# Shaping an antibody against a bacterial GST N-terminal domain protein

The target is a bacterial GST N-terminal domain-containing protein, and the sequence here may be just one domain of it. Its site spans helices and neighbouring loops, offering a mix of nonpolar, basic and acidic side chains.

Target sequence: MATDHELVLYVMTGCPYCIKVKRFLADNGATIPERNISTDSDAEQTLIAVGGKRQVPCLFIDGKPLYESSDIIAWVQENLL

Starting antibody Fv: VH: QVQLQESGPGLVKPSETLSLTCTVSGFINPETDDHWVRQAPGKGLEWLGVIVHKVEIVYNTPFTSRLTISVDTSKNQFSLKLSSVTAADTAVYYCARELHTFKHHWGQGTLVTVSS VL: EIVLTQSPDFQSVTPKEKVTITCRASQSDVENLHWYQQKPDQSPKLLIKHEDQFYSGIPSRFSGSGSGTDFTLTINSLEAEDAATYYCQQHQWSDRTFGQGTKLEIK

Folding the sequences together gives this model.
């Protein structure tokens, strides 16, 4: 799925809303690179520093954070599908 | 548009099971989170649990031993069963559907009284 | 387990008055806080998502702010129709918690 945006999805192991986003992406044939803050401390630092809070899922769109699984799913529906 | 309607008995005897169903009509969006919330007379809102779409059902901790939430996707319904009720469970019970930003839908609520 | 404590429990207010309601969390890392309005005999209505996001159709006189443990809802110029009970709510992953509520009544 080609896109005009640079996308990275920040997740955490065991996060139910991260699972919800990933299932939605898979069901619709979309792929977004992930960073898992449970296993990657640099990702955690970036999320806090740039995103403003330690919360997942968070979709970075061209470096700007979008929080909340429902808002992430809506953005993907409107911009990637 | 989207409407949620709680249904079930308004009177339940102590020690029995309170059972409610929420029927969603009008609008279909499979990416919702669905909730049960209650409000005892004159008191504040108390969250009971949530259905995270196709992932899990999570209960408020004090209720984990008594509360069961279930889904019937073919009927666009979700339900609540609260066992071993006491007078403390008398409340207005609301179902609610959380959609993406700015689309939260609540039922009008149904009063359930626990009394002999 | 996060407890949200609102202040005040009750306030008599005058139209046009600036009103501030606070919500204090028992833990310092609450970052998703929402505000709900409930008018008498009505279901709750979401006013503000994520501390300070404004919804279309919500009067501009409502605003939210805060971080850490201290959050506020402000009504800049109170209208008579704003008499209601206001609840803060946090959600962390799937868990939700409501504050005990703040009732506003017109003098």
């Amino acid at each position: 799925m080609a896109t005009d945006h640079e996308l990275v999805l920040y997740v955490m192991t065991g996060c139910p809303y991260c699972i919800k986003v990933k299932r939605f992406l898979a069901d619709n044939g979309a792929t977004i690179p992930e960073r898992n803050i449970s296993t990657d401390s640099d990702a955690e630092q970036t999320l806090i520093a740039v995103g403003g809070k330690r919360q997942v899922p968070c979709l970075f769109i061209d470096g700007k954070p979008l929080y909340e699984s429902s808002d992430i799913i809506a953005w993907v529906q409107e911009n990637l599908l | 548009q989207v409407q949620l309607q709680e249904s079930g008995p308004g009177l339940v005897k102590p020690s029995e099971t309170l059972s409610l169903t929420c029927t969603v009509s009008g609008f279909i969006n499979p990416e919702t989170d669905d909730h049960w919330v209650r409000q005892a007379p004159g008191k504040g809102l108390e969250w009971l649990g949530v259905i995270v779409h196709k992932v899990e059902i999570v209960y408020n901790t004090p209720f984990t031993s008594r509360l069961t939430i279930s889904v019937d996707t073919s009927k666009n319904q979700f339900s609540l069963k609260l066992s071993s009720v006491t007078a403390a469970d008398t409340a207005v019970y609301y179902c609610a559907r959380e959609l993406h930003t700015f689309k939260h839908h609540w039922g009008q609520g149904t009063l359930v009284t626990v009394s002999s | 387990e996060i407890v949200l404590t609102q202040s005040p429990d009750f306030q008599s207010v005058t139209p046009k008055e600036k009103v501030t309601i606070t919500c204090r969390a028992s833990q310092s890392d609450v970052e998703n806080l929402h505000w709900y309005q409930q008018k008498p005999d009505q279901s709750p209505k979401l006013l503000i998502k994520h501390e300070d996001q404004f919804y279309s159709g919500i009067p501009s006189r409502f605003s939210g702010s805060g971080s850490g443990t201290d959050f506020t809802l402000t009504i800049n110029s109170l209208e008579a129709e704003d008499a209601a009970t206001y609840y803060c709510q946090q959600h962390q992953w799937s868990d939700r918690t409501f504050g005990q509520g703040t009732k506003l009544e017109i003098k």

Antibody residues are marked VH or VL for the heavy or light variable domain, and unmarked residues belong to the target. Numbering runs sequentially along each chain, not by an antibody scheme. All structures and binding outcomes here are computational estimates, and none has been measured. Each design is made from, and compared with, the best so far, called the working design.

## CDR-H1 and CDR-L2

What happens when we change VH Glu31 to Leu in CDR-H1 and VL Gln53 to Thr in CDR-L2?

Prediction: The design comes out about level with the start. Like the glutamate, VH Leu31 rests against target Phe24 and Ile73 and hydrogen bonds to Lys20 through its backbone, a bond that needs no particular side chain. VL position 53 makes no lasting contact either way. Neither replacement is kept.

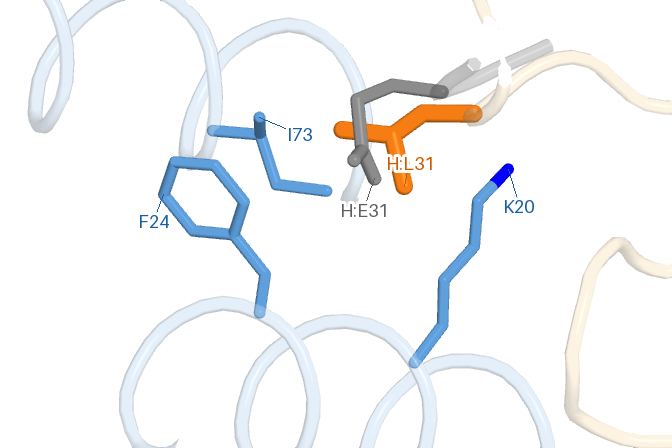
VH Glu31 to Leu is shown beside target Lys20, Phe24 and Ile73, with the old side chain gray, the new one orange and target residues blue. Each close-up shows one of several predicted models, with close polar atoms joined by dashes; the text follows the consensus of the predictions, so the two can differ.

How about VL His50 to Val, in CDR-L2?

Prediction: Binding is about as likely as before, by the model. The histidine lies against target Glu68 and hydrogen bonds to it, while valine does neither, so that contact seems to add little here. The starting sequence remains the working design.

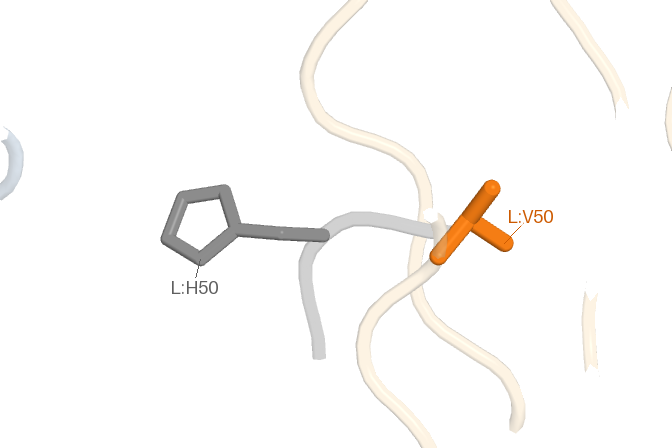
VL His50 to Val is shown with the old binder laid onto the new pose and no target residue near enough to draw.

## The heavy-chain loops and CDR-L3

What follows from VH His53 to Gly in CDR-H2, together with VL Ser94 to Phe in CDR-L3?

Prediction: This design comes out ahead. The serine only grazes target Pro16 and Tyr17, whereas phenylalanine settles against both and against Cys15. VH position 53 stays at the fringe of Lys20, VH Val52 gains contact with Pro16 and Lys20, and VH Asp33 loses its hold on Tyr17. An aromatic ring covering a largely nonpolar patch is a plausible reason, though the two effects are not separated. Both replacements enter the working design.

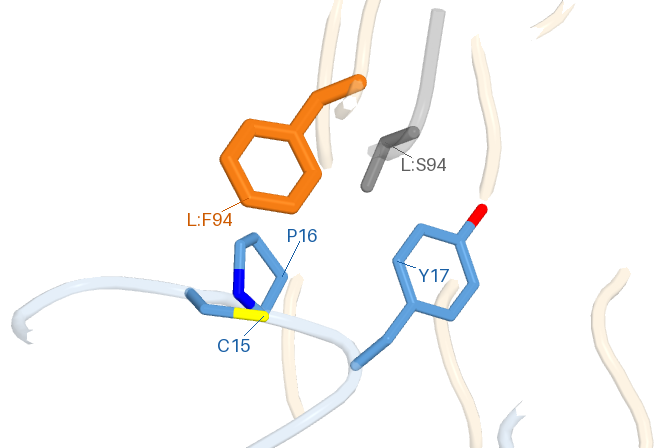
VL Ser94 to Phe is shown with target Cys15, Pro16 and Tyr17.

How does CDR-H1 respond to VH Pro30 to Thr with VH Glu31 to Leu?

Prediction: The pair is expected neither to help nor to hurt. VH position 30 has no stable contact before or after, and leucine again preserves the contacts with target Lys20, Phe24 and Ile73. The working design stands.

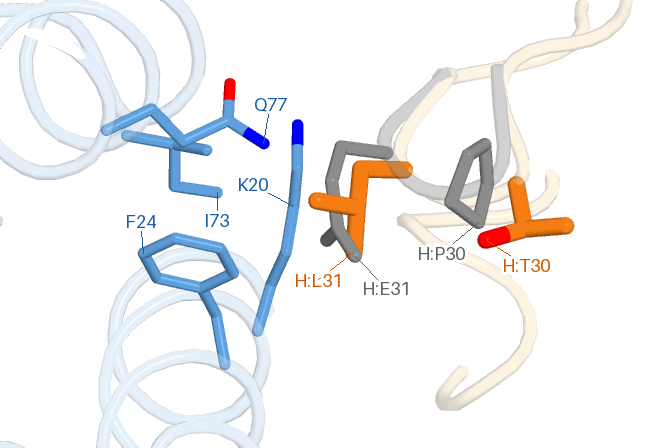
VH Glu31 to Leu and VH Pro30 to Thr appear with target Lys20, Phe24, Ile73 and Gln77.

What would you expect of VH Leu99 to Asp, in CDR-H3?

Prediction: The design is less likely to bind, by the model, and is set aside. Leucine only brushes target Ser70, and aspartate makes no lasting contact, which explains little. However, VH Glu31 loses its backbone bond to Lys20, so the new charge may disturb how the loops sit.

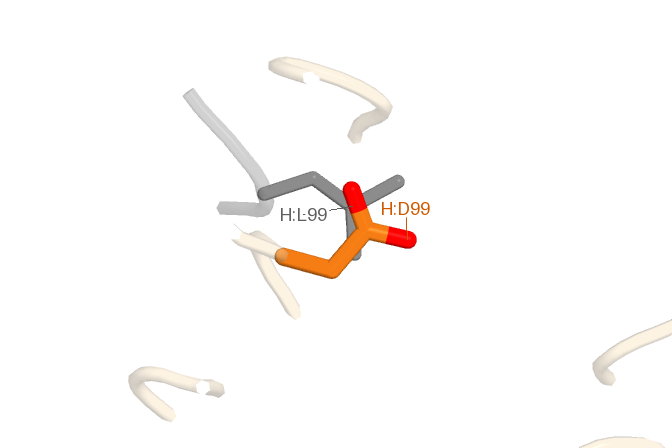
VH Leu99 to Asp is shown with no target residue close enough to draw.

And if VH Leu99 to Asp comes with VH Glu56 to Ala in CDR-H2?

Prediction: The pair comes out behind and is dropped. Alanine gives up most of the glutamate's contact with target Pro16 and Ile19, although VH Val55 picks up Ile19 and Lys20. The backbone bond from VH Glu31 to Lys20 disappears again, consistent with an indirect effect of the aspartate.

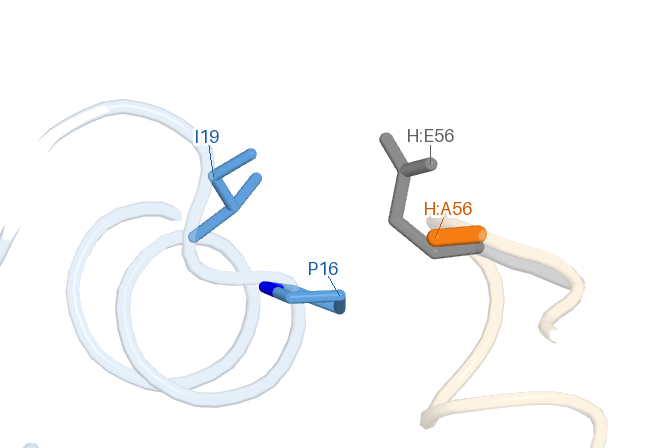
VH Glu56 to Ala is shown with target Pro16 and Ile19.

What if we combine VH Glu31 to Asp, VH Val55 to Thr, VH Val58 to Ala and VL Phe94 to Ser?

Prediction: Together they are expected to hurt. The shorter aspartate hardly reaches target Lys20 and Ile73. In CDR-H2, threonine loses Arg23 and alanine only skims Pro16, while the VL serine lets go of Cys15, Pro16 and Tyr17. Contact thins in several places, so no single replacement takes the blame, and none is kept.

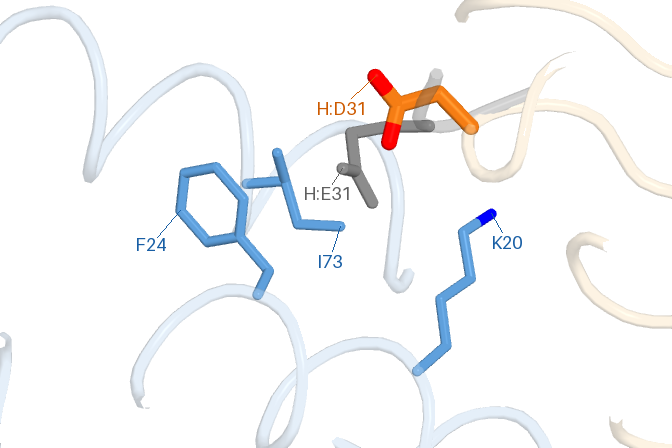
VH Glu31 to Asp is shown with target Lys20, Phe24 and Ile73.

Where does VH Glu31 to Leu with VH Val58 to Gln leave us?

Prediction: It leaves us behind the working design, which stays. Leucine keeps the usual contacts and glutamine still lies on target Pro16, so the contacts offer no explanation. Since the leucine is tolerated in earlier designs, suspicion falls on setting a polar amide against the proline ring.

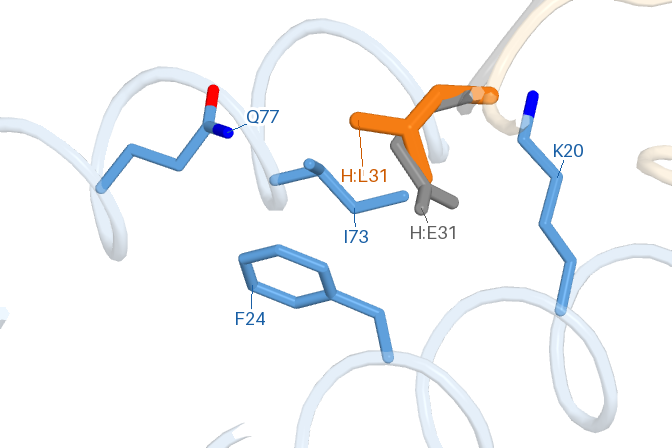
VH Glu31 to Leu is shown with target Lys20, Phe24, Ile73 and Gln77.

## CDR-H2, CDR-L1 and their neighbours

What does VH Gly53 to Asp do alone?

Prediction: The design is far less likely to bind, by the model, and is discarded. Glycine sits at the edge of target Lys20, so an acid might seem a natural partner, yet no reliable bound arrangement emerges. The starting histidine does allow one, so aspartate's charge or its effect on loop shape is a likelier cause than size alone.

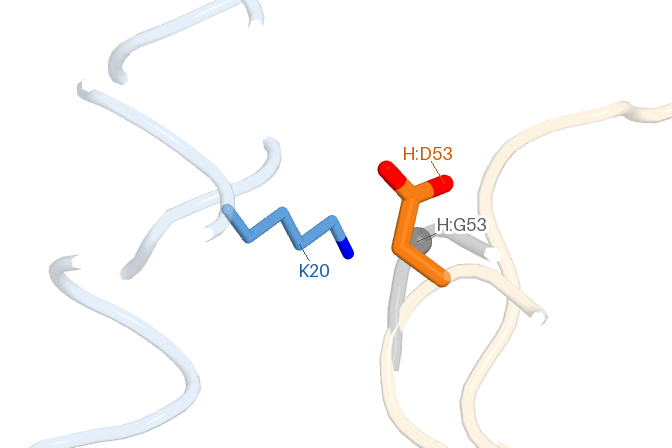
VH Gly53 to Asp is shown with target Lys20.

How do VH Gly53 to Leu, VH Val55 to Ile, VL Asn32 to Ser and VL His50 to Gly fare together?

Prediction: They come out far behind and are not kept. In the working design, VH Val55 touches target Arg23, VL Asn32 in CDR-L1 hydrogen bonds to Lys53 and Gln55, and VL His50 bonds to Glu68. The new design cannot be placed on the target with confidence, so we cannot say which replacement matters.

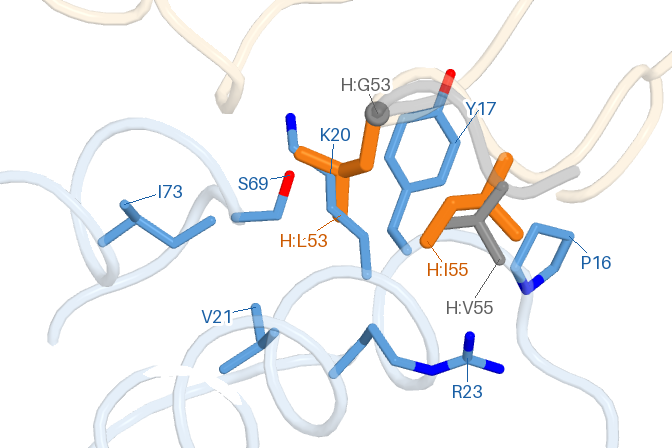
VH Gly53 to Leu and VH Val55 to Ile are laid onto the earlier design's pose, near target residues including Pro16, Tyr17, Lys20 and Arg23.

What about VH Glu31 to Arg with VH Val52 to Ile?

Prediction: Little change is expected, and neither is adopted. Arginine keeps the backbone bond to target Lys20 and the contact with Ile73, trading Phe24 for Ser70 and Ala74. Isoleucine, branched and nonpolar like valine, covers the same Pro16, Tyr17 and Lys20.

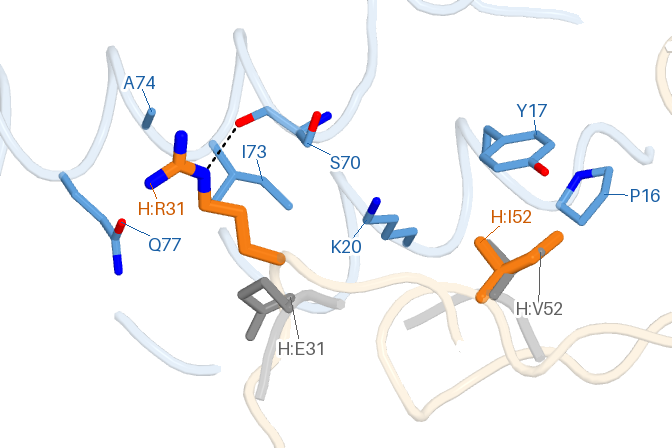
VH Glu31 to Arg and VH Val52 to Ile appear with target Pro16, Tyr17, Lys20, Ser70, Ile73, Ala74 and Gln77.

What comes of pairing VH Val58 to Gln with VL Glu31 to Thr in CDR-L1?

Prediction: This pair is expected to hurt, so the working design holds. The VH glutamine still meets target Pro16 and the VL threonine still meets Lys53, leaving the cause unclear. Both designs carrying this glutamine fall behind, which suggests, without isolating it, that valine suits the position better.

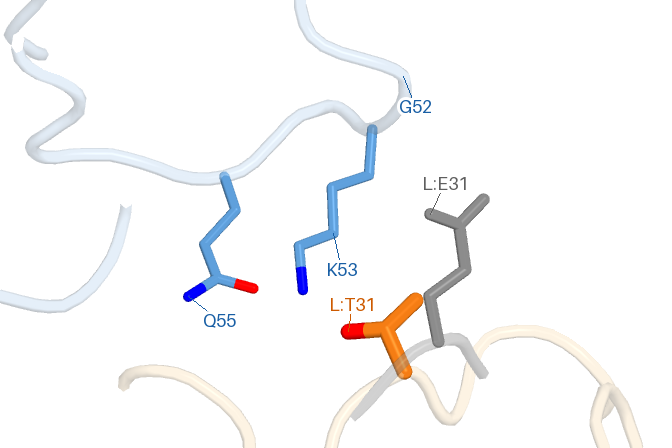
VL Glu31 to Thr is shown with target Gly52, Lys53 and Gln55.

What if charges shift through VH Asp33 to Lys, VH Gly53 to Asp, VH Glu56 to Arg and VL Asn32 to Asp?

Prediction: By the model, binding becomes far less likely, and the set is dropped. No dependable complex forms. VH Asp33 normally makes a salt bridge with target Lys20, which a lysine would probably repel. But VH Gly53 to Asp is very damaging alone, so the other replacements cannot be judged.

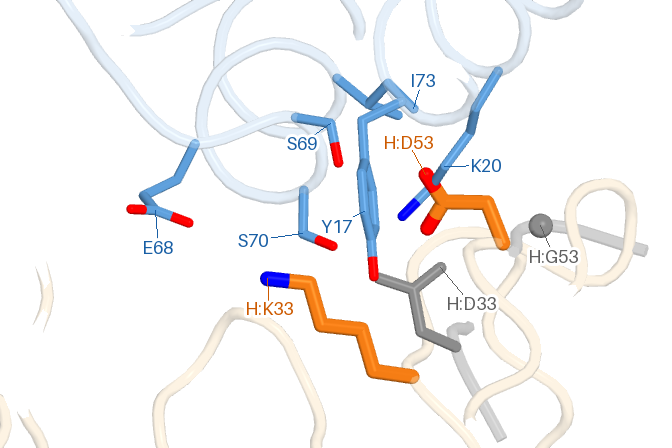
VH Asp33 to Lys and VH Gly53 to Asp are laid onto the earlier design's pose, with target Tyr17, Lys20, Glu68, Ser69, Ser70 and Ile73.

And VH Val52 to Gln by itself?

Prediction: It lands far behind, and valine stays. The valine nestles against target Pro16, Tyr17 and Lys20, whereas with glutamine the model finds no convincing placement. Given that isoleucine is tolerated, this spot appears to need a branched, nonpolar side chain.

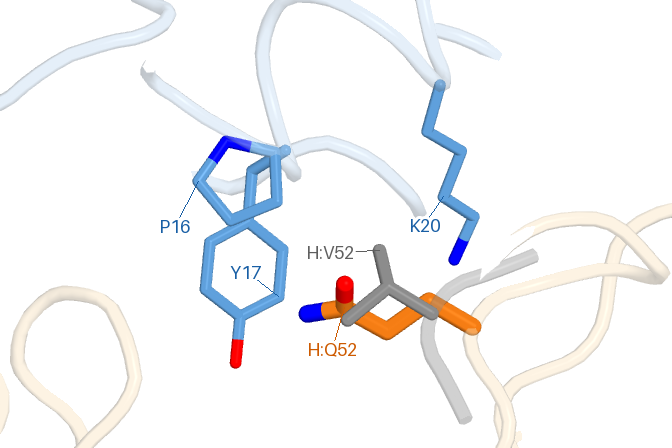
VH Val52 to Gln is shown with target Pro16, Tyr17 and Lys20.

## CDR-H3 and the surrounding loops

What happens with VH Thr101 to Arg in CDR-H3, plus VL His50 to Tyr, VL Phe54 to Leu and VL Arg96 to Phe?

Prediction: The design is more likely to bind, by the model. Where threonine only grazes target Asp71, VH Arg101 bonds to it through its backbone, and its positive charge may suit this acidic stretch. VL Tyr50 preserves the hydrogen bond to Glu68, VL position 54 stays out of contact, and VL Phe96 gives up a hydrogen bond to Tyr17. The credit cannot be divided, and all four join the working design.

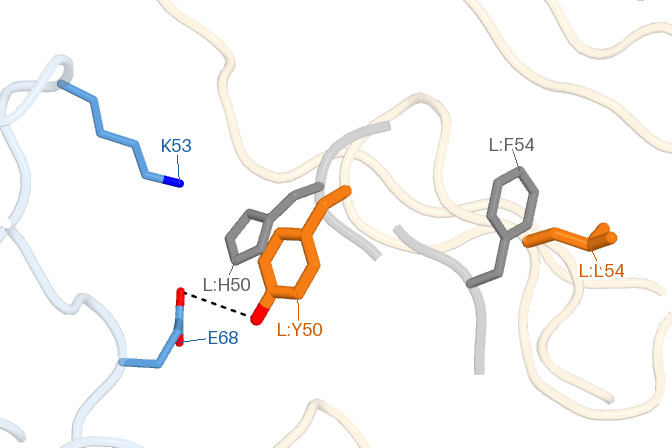
VL His50 to Tyr and VL Phe54 to Leu appear with target Lys53 and Glu68.

What does VH Glu31 to Lys do in this setting?

Prediction: It is expected to help, and it is carried forward. The glutamate by now rests only on target Ile73; lysine keeps that contact and restores the backbone bond to Lys20. In CDR-H3, VH Glu98 gains a hydrogen bond to Tyr17, and VH His100 shifts from Ser70 and Ala74 to Glu68. The earlier design with arginine here shows no gain, so the benefit may depend on the surrounding loops more than on charge alone.

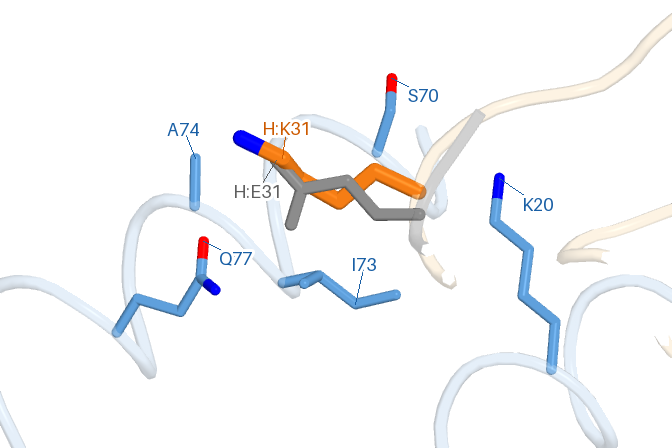
VH Glu31 to Lys is shown with target Lys20, Ser70, Ile73, Ala74 and Gln77.

How does a design with VH Glu56 to Ala, VH Val58 to Gln, VH His100 to Lys and VL Trp93 to Ser compare?

Prediction: It comes out far behind and is not adopted. Lysine forms a salt bridge with target Asp71, and alanine holds on to Pro16 and Ile19. But glutamine only skims Pro16, and serine loses the tryptophan's broad contact with Met12 and Arg54. Those losses plausibly outweigh the new charge pair.

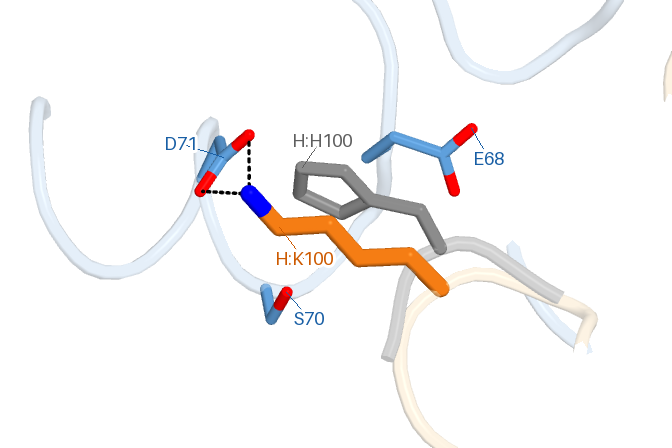
VH His100 to Lys is shown with target Glu68, Ser70 and Asp71.

What is the effect of VH Arg101 to Gly?

Prediction: It is expected to hurt greatly, so arginine stays. In the current working design, the arginine lies along target Tyr17 and hydrogen bonds to the backbone of Val56. Glycine does neither and merely brushes Glu68 and Ser70. The long side chain seems to be an anchor, though glycine may also loosen the loop.

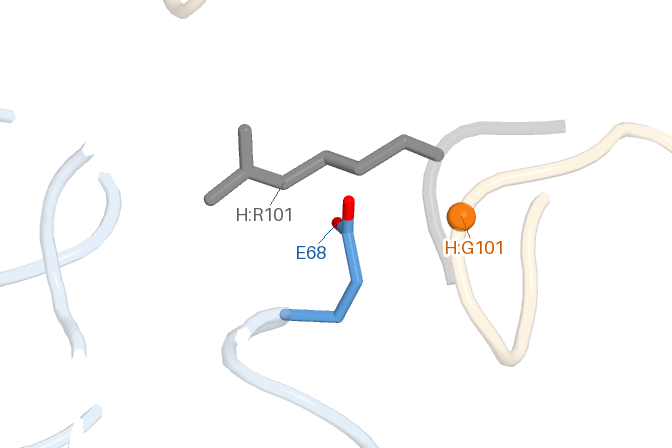
VH Arg101 to Gly is shown near target Glu68, with the old binder laid onto the new pose.

## The whole interface

The best design overall carries VH Glu31 to Lys, VH His53 to Gly, VH Thr101 to Arg, VL His50 to Tyr, VL Phe54 to Leu, VL Ser94 to Phe and VL Arg96 to Phe. It comes out far ahead of the start in the prediction, with a confidently modelled interface.

Final sequence: VH: QVQLQESGPGLVKPSETLSLTCTVSGFINPKTDDHWVRQAPGKGLEWLGVIVGKVEIVYNTPFTSRLTISVDTSKNQFSLKLSSVTAADTAVYYCARELHRFKHHWGQGTLVTVSS VL: EIVLTQSPDFQSVTPKEKVTITCRASQSDVENLHWYQQKPDQSPKLLIKYEDQLYSGIPSRFSGSGSGTDFTLTINSLEAEDAATYYCQQHQWFDFTFGQGTKLEIK

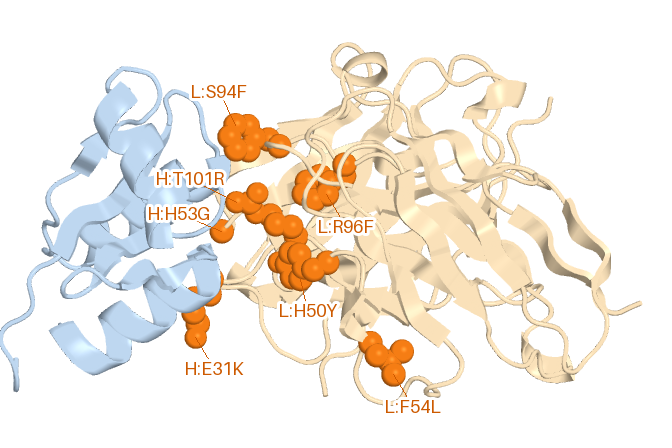
The whole final complex is shown with the target pale blue, the binder pale orange and side chains that differ from the start as orange spheres.

So what does this target want? The predictions favor nonpolar cover from target Met12 to Tyr17: aromatic rings at VL 93 and 94, valine or isoleucine at VH 52, and probably valine at VH 58. They also favor arginine at VH 101, reaching Tyr17 and the Val56 backbone, and, in that setting, lysine at VH 31. Around these, the best design pairs VH Asp33 with Lys20, VH Glu98 with Tyr17, VH His100 with Asp71 and VL Tyr50 with Glu68, although the bond from VL 50 appears dispensable in the starting design.

The predictions argue against glutamine at VH 52, aspartate at VH 53 or 99, and glycine at VH 101. Less directly, they discourage glutamine at VH 58 and shrinking the CDR-L3 aromatics to serine. They also favor keeping VH Gly53 and VH Leu99, which scarcely touch the target yet can be costly to replace.